Side-chain replacements in a minibinder against a Pseudomonas DUF3077 protein

A lone arginine stood among the leucines, alanines and aromatic rings of the binding site on the target, a DUF3077 domain-containing protein from Pseudomonas. A 67-residue minibinder laid three helices against this largely helical surface. All structures and outcomes here came from computational prediction, and none from an experiment.

Target sequence: MPDYRPLPSFTPAGKPVLYVDASQNALELYESAQERLDAARQLALVLFCGDQQLDDSRVFAAFHLLLSDAAGLYEAAFAQYGQRVLPAG

Starting binder: NHLSKKERKGKKQEENARKSEIAYETLEKLSKDDSLMKVMKDGNDEEAIKQAAKFIETVFALLKLNQ

Co-folded model of the target and the binder:
């Protein structure tokens, strides 16, 4: 059965639009998070090393979106393993 | 006695570059962090669970740095 959980939203007043199915295979959730984290790492490298004059706030917003999605995916994957320690009883 | 507007623009650009460098260095360290993989392989390791939680907190801290 699916377990849809909202990803972090960039708009504080808005309704969540994106959801992750936390019942999916945890390794796939982790790998999806790793792809976004790696994309954010590459973007940060371009921003600090490049000759590109990217003063557009949209570039930094893209960076923030990648990290927000990665954080939600990591939490979903970790939640599956963090609950292996069950209360006694 | 100086061009304060032009100097403020230059200082803002340097600050943004410094933030991007800090973000890159932090992400580089996170990409080498295997604490979540350790929890996925051995979910009973309480120290790995704590380190994985700190990993996630660091990702959220990067979000706040770039607001």
């Amino acid at each position: 059965m699916p377990d849809y959980r909202p990803l972090p939203s960039f708009t504080p007043a808005g309704k969540p639009v994106l959801y992750v199915d936390a019942s999916q295979n945890a390794l796939e959730l982790y790998e999806s998070a790793q792809e976004r984290l790696d994309a954010a790492r590459q973007l940060a490298l371009v921003l600090f090393c490049g000759d590109q004059q990217l003063d557009d706030s949209r570039v930094f917003a893209a960076f923030h979106l990648l990290l927000s999605d990665a954080a939600g995916l990591y939490e979903a994957a970790f939640a599956q393993y963090g609950q292996r320690v069950l209360p006694a009883g | 006695n100086h061009l304060s507007k032009k100097e403020r623009k230059g200082k803002k650009q340097e600050e943004n570059a410094r933030k991007s460098e800090i973000a890159y260095e932090t992400l580089e360290k996170l990409s080498k962090d295997d604490s979540l993989m350790k929890v996925m392989k051995d979910g009973n390791d309480e120290e790995a669970i704590k380190q994985a939680a700190k990993f996630i907190e660091t990702v959220f801290a990067l979000l706040k740095l770039n607001q």

Each candidate carried replacements in the binder and was compared with the running best, initially the starting design.

1. E21L changed a helix 1 glutamate that lay against target F48. The candidate was predicted to bind worse. It could not be placed reliably on the target, so why leucine fared poorly beside an aromatic ring remained unclear.

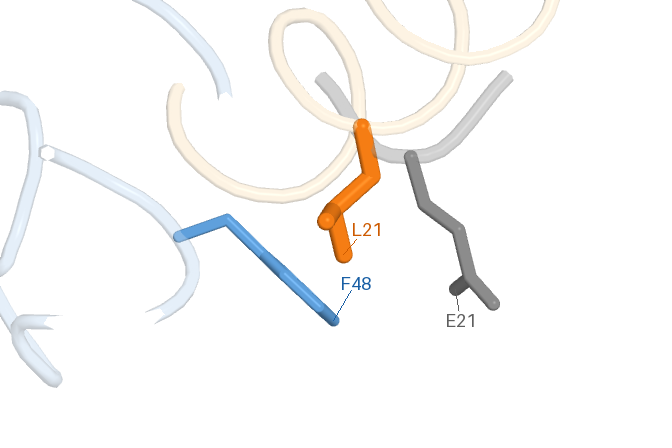
E21L near target F48, with the old side chain gray, the new one orange and target residues blue. Here and below, any dashes link polar atoms that lie close in one sampled model; some don't hold up in repeat predictions, and the text doesn't count them.

2. E28A removed the helix 1 carboxylate that formed a salt bridge with the site's arginine, R41. The result was a predicted loss. No dependable model of the complex emerged, but losing the charge pair was the likely cause.

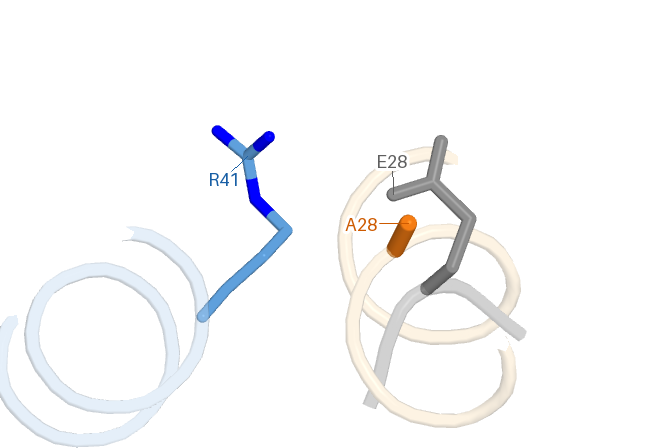
E28A beside target R41.

3. G43P replaced a loop glycine that only grazed target R84. It brought a large predicted gain and became the running best. The proline rested on target Y81, while binder A53 and V59 gained contacts with target F78 and Y74, respectively, and binder V39 left target F78. Proline probably helped by adding nonpolar surface and stiffening the connection between helices 2 and 3.

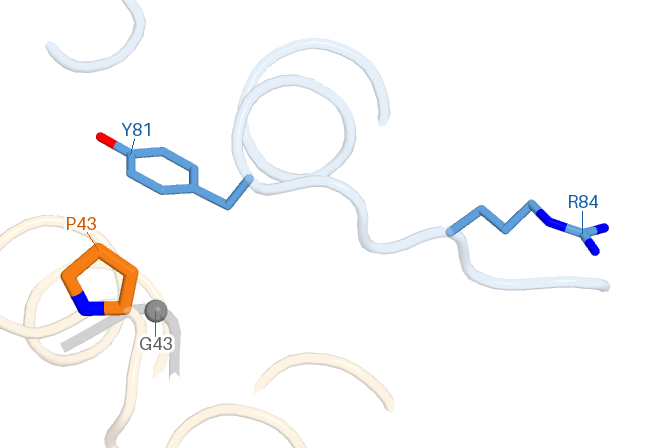
G43P with target Y81 and R84.

4. E21D+L62Q altered the glutamate on target F48 and a helix 3 leucine on target L67. The pair was expected to hurt greatly, and its position on the target was uncertain. Aspartate has less reach than glutamate, and glutamine is more polar than leucine, so either could have weakened the packing.

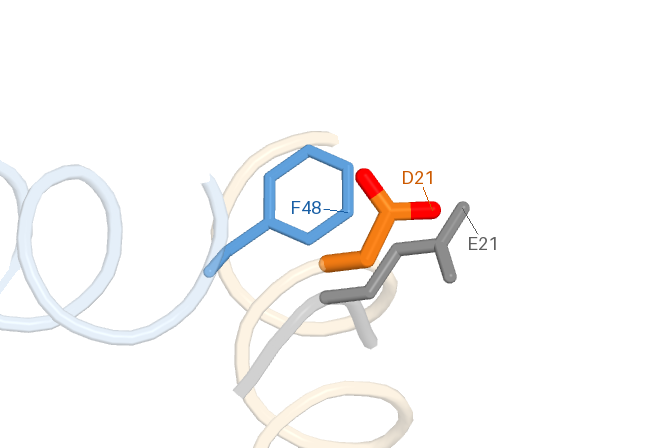
E21D laid onto the earlier pose, near target F48.

5. E57L exchanged a helix 3 glutamate that touched target V85. This was predicted to destabilize the complex severely, and no trustworthy arrangement resulted. The contacts offered no explanation, since leucine would ordinarily suit a valine neighbor.

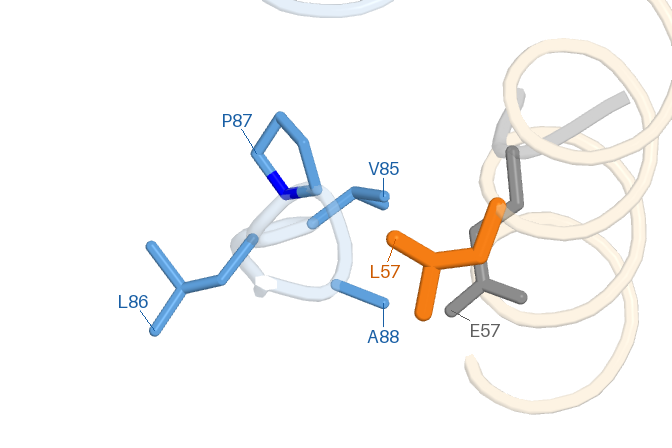
E57L laid onto the earlier pose, with target V85, L86, P87 and A88.

6. I56W enlarged a helix 3 residue seated among target Y74, F78 and V85. A large predicted loss followed. Tryptophan reached target A71, E75 and P87 and hydrogen-bonded to the V85 backbone, but both it and binder I49 lost touch with target F78. The bulky ring seemed to disrupt a close fit that its new contacts could not make up for.

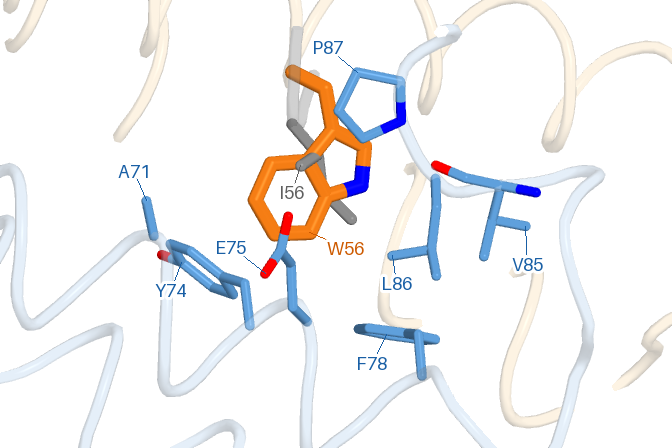
I56W among target A71, Y74, E75, F78, V85 and P87.

7. M40V shortened a helix 2 methionine that spanned target A26, L27, Y30 and Y81. The candidate was predicted to bind far worse and had no well-defined placement. Valine may have been too short to fill that hydrophobic patch.

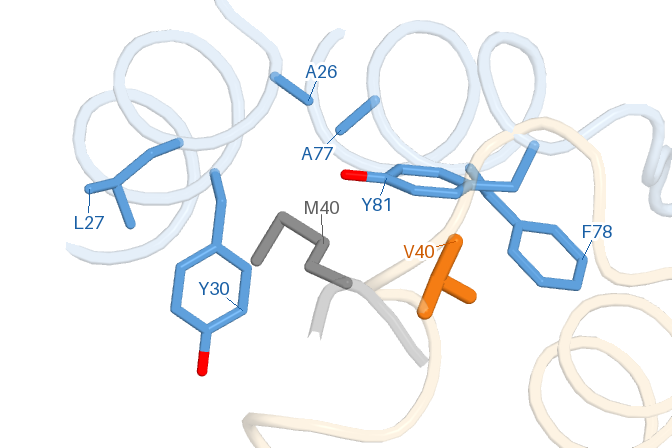
M40V laid onto the earlier pose, with target A26, L27, Y30 and Y81.

8. K12R+F55E changed a helix 1 lysine against target D55 and a helix 3 phenylalanine against target Y74. Together they were predicted to diminish binding sharply, leaving no reliable structure. Putting a charge in place of aromatic packing was the more suspect change, although neither was tested alone.

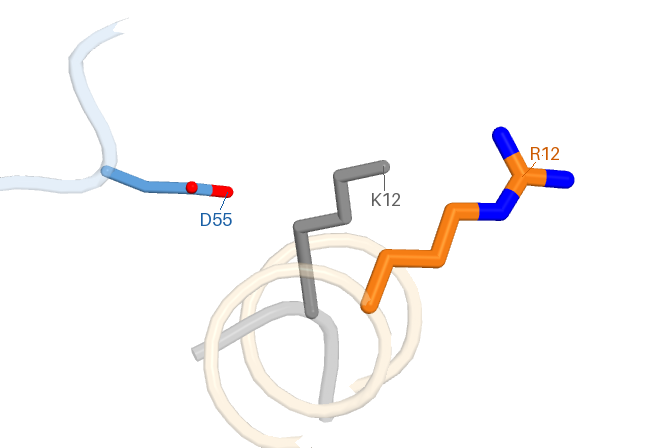
K12R laid onto the earlier pose, near target D55.

9. S31E+F60V replaced a helix 1 serine that brushed target R41 and a helix 3 phenylalanine covering target A71 and E75. The predicted loss was large, and the new contacts could not be read with confidence. Removing the ring or crowding the arginine's surroundings could each have been responsible.

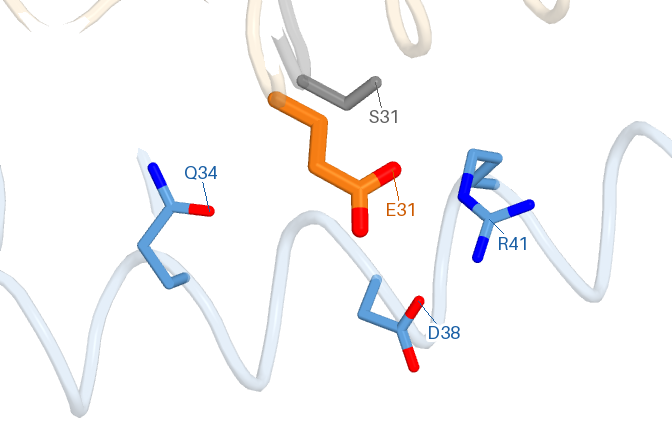
S31E with target Q34, D38 and R41.

10. L30A+N66F changed a helix 1 leucine at the fringe of target L37 and a helix 3 asparagine that touched target F63 and H64 and hydrogen-bonded to the target's F60 backbone. Predicted binding was about the same, so the running best stayed. Alanine still grazed target L37, and the new ring met target F60 and F63, perhaps trading a hydrogen bond for comparable packing.

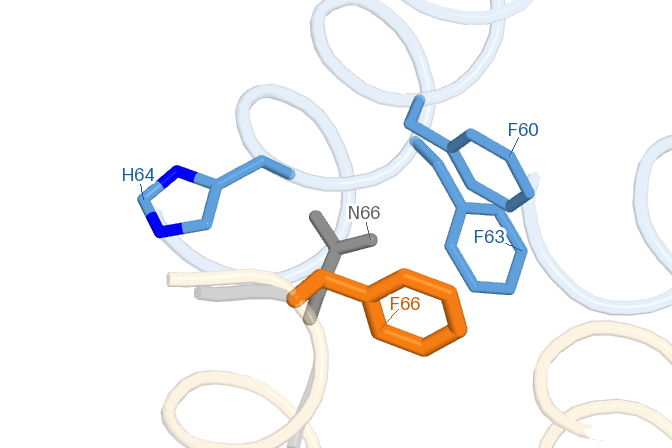
N66F with target F60, F63 and H64.

11. L63A+N66A trimmed that same asparagine and a helix 3 leucine lying on target H64, L67 and S68. The pair was predicted to stabilize the complex and was carried forward. Binder A63 touched target F10, L67 and S68, and its backbone hydrogen-bonded to target H64. Binder A66 stayed against target F63 and H64. Smaller side chains may have let the helix end settle closer, though their separate contributions were unknown.

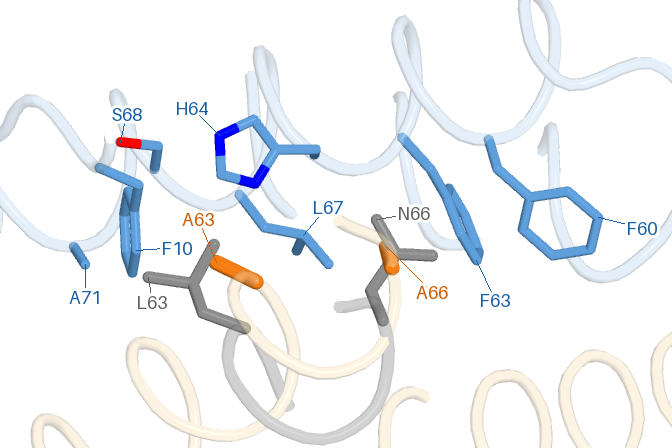
L63A+N66A with target F10, F63, H64, L67 and S68.

12. Q13E+L30P altered two peripheral helix 1 residues, a glutamine near target Q53 and D55 and the leucine near target L37. This was expected to hurt badly. The binder shifted, neither new residue held a steady contact, and binder N16, Y24 and L27 lost target F60, A44 and L37, respectively. Proline, which lacks the amide hydrogen a helix needs, was the likelier cause.

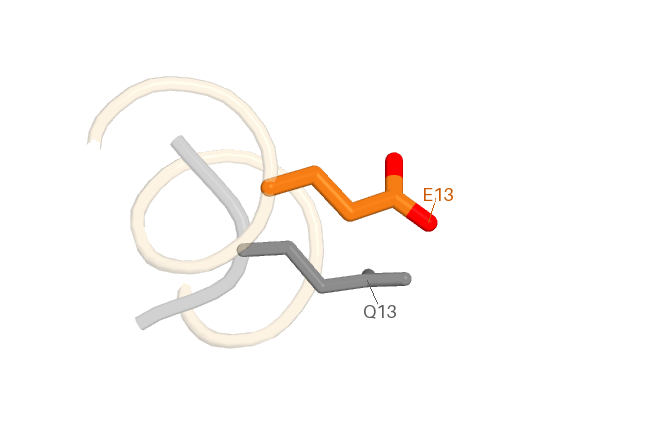
Q13E with the old binder laid onto the new pose and no target residue near enough to draw.

13. S20L+A23L enlarged two small helix 1 residues, the serine scarcely reaching target L47 and F60 and the alanine scarcely reaching target F63. Predicted to boost binding, this candidate became the running best. Binder L20 nestled among target A44, L47, F48, F60 and F63, and binder L23 shared the last two rings. Binder K9 also gained a salt bridge with target D55. Together the leucines probably filled vacant hydrophobic space.

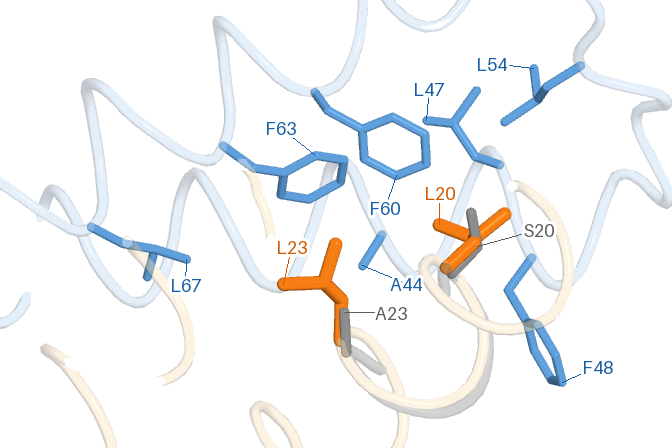
S20L+A23L with target A44, L47, F48, F60 and F63.

14. F55Y+A63K changed the phenylalanine on target Y74 and the alanine beside target H64, L67 and S68. The outcome was a predicted loss. Tyrosine hydrogen-bonded to target Q34 and Y74, whereas lysine kept only target S68 and lost the backbone bond to H64. A long, charged side chain plausibly spoiled that close approach, but burying the tyrosine hydroxyl may also have carried a cost.

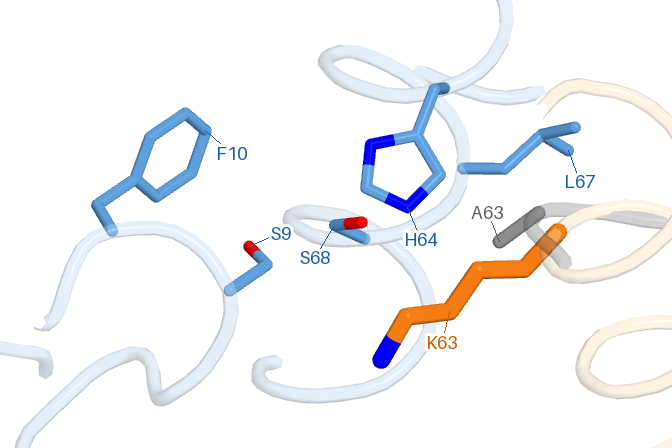
A63K with target F10, H64, L67 and S68.

15. L30M+E57R replaced the leucine now resting on target L37 and the glutamate now skimming target V85 and L86. The prediction hardly moved, and neither was kept. Methionine only brushed target L37, while arginine lay against target V85. Given the earlier result with leucine, binder position 57 may have preferred a polar side chain of either charge.

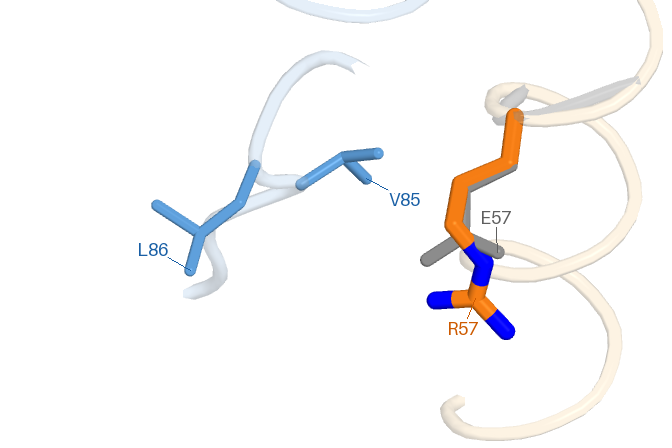
E57R near target V85 and L86.

16. M40I+E57R paired the same glutamate replacement with a change to the methionine on target A26, L27, Y30 and Y81. Predicted binding remained level, leaving the running best in place. Isoleucine kept all those partners except target L27, and arginine again met target V85. One carbon more than valine may have sufficed, although the two were tried in different backgrounds.

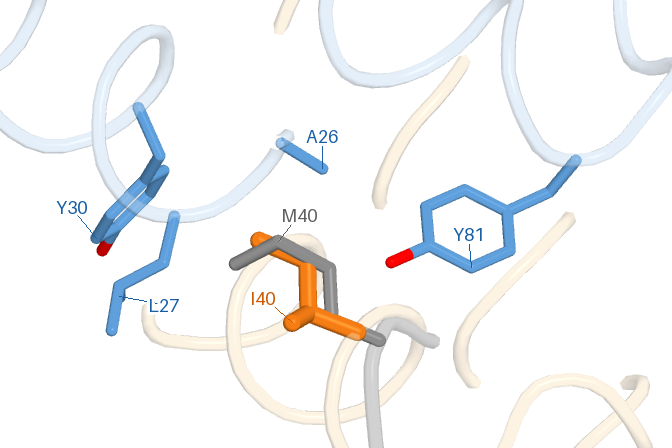
M40I with target A26, L27, Y30 and Y81.

17. N16Y+K19L changed two helix 1 residues touching target F60, of which the asparagine also hydrogen-bonded to target S57 and the L54 backbone. The pair was expected neither to help nor to hurt and was set aside. Both new residues met target F60, and tyrosine spread along the target from L54 to S57. Broader packing apparently offset the lost hydrogen bonds.

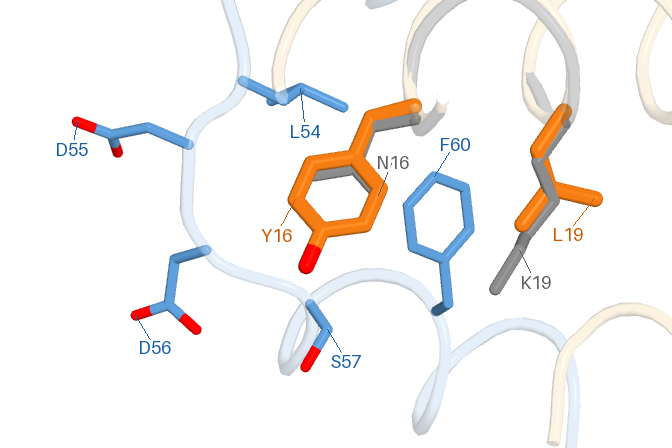
N16Y+K19L with target L54, D55, D56, S57 and F60.

18. Q13E+Y24L replaced the glutamine now hydrogen-bonded to target D55 and a helix 1 tyrosine on target A44, L45 and F48. There was no appreciable predicted change, and the running best stood. Leucine kept the tyrosine's partners, suggesting that a ring was dispensable there. Glutamate lay along target Q53, L54 and D55 despite the aspartate's like charge, and its tolerance here further implicated proline in candidate 12.

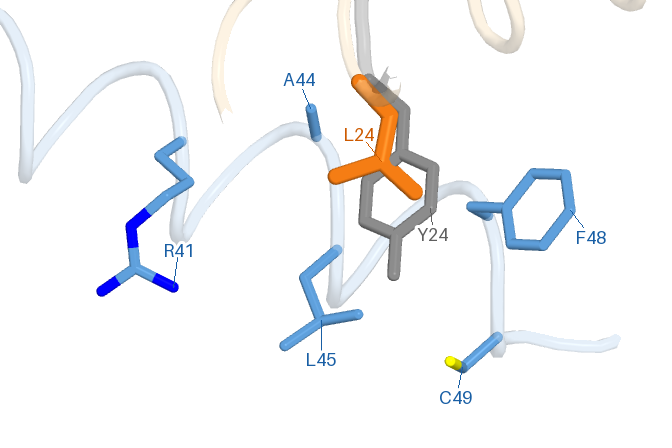
Y24L with target A44, L45 and F48.

The overall best was candidate 13, which carried G43P+L63A+N66A+S20L+A23L and was predicted to bind far better than the start.

Final binder: NHLSKKERKGKKQEENARKLEILYETLEKLSKDDSLMKVMKDPNDEEAIKQAAKFIETVFALAKLAQ

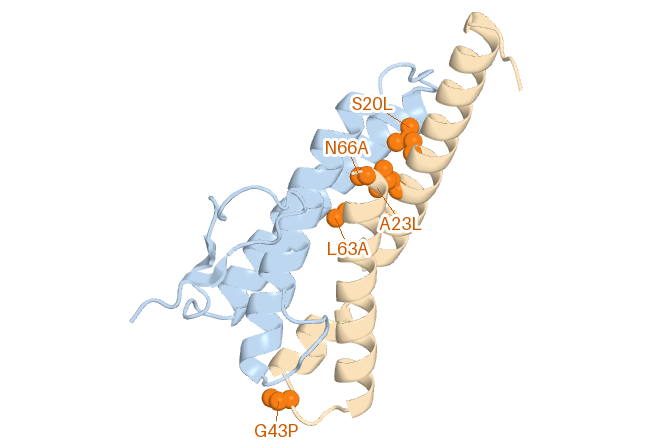
The whole final complex, with the target pale blue, the binder pale orange and side chains that differ from the start as orange spheres.

The predictions favored a binder whose hydrophobic side chains matched the space available. On helix 1, that meant leucines at 20 and 23 against the target's phenylalanine cluster, tyrosine or leucine at 24, and glutamates at 21 and 28, the latter paired with target R41. The target's Y30, Y74, F78 and Y81 were best served by methionine or isoleucine at binder position 40, proline in the loop at 43, phenylalanine at 55 and isoleucine at 56. Further along helix 3, the favored binder kept phenylalanine at 60 and had alanines at 63 and 66.

The predictions disfavored replacing the binder's glutamate with leucine at 21 or 57 or with alanine at 28, shrinking 40 to valine, and enlarging 56 to tryptophan. Less certainly, because the evidence came from paired replacements, they also argued against proline within helix 1 and charged side chains at 55 or 63.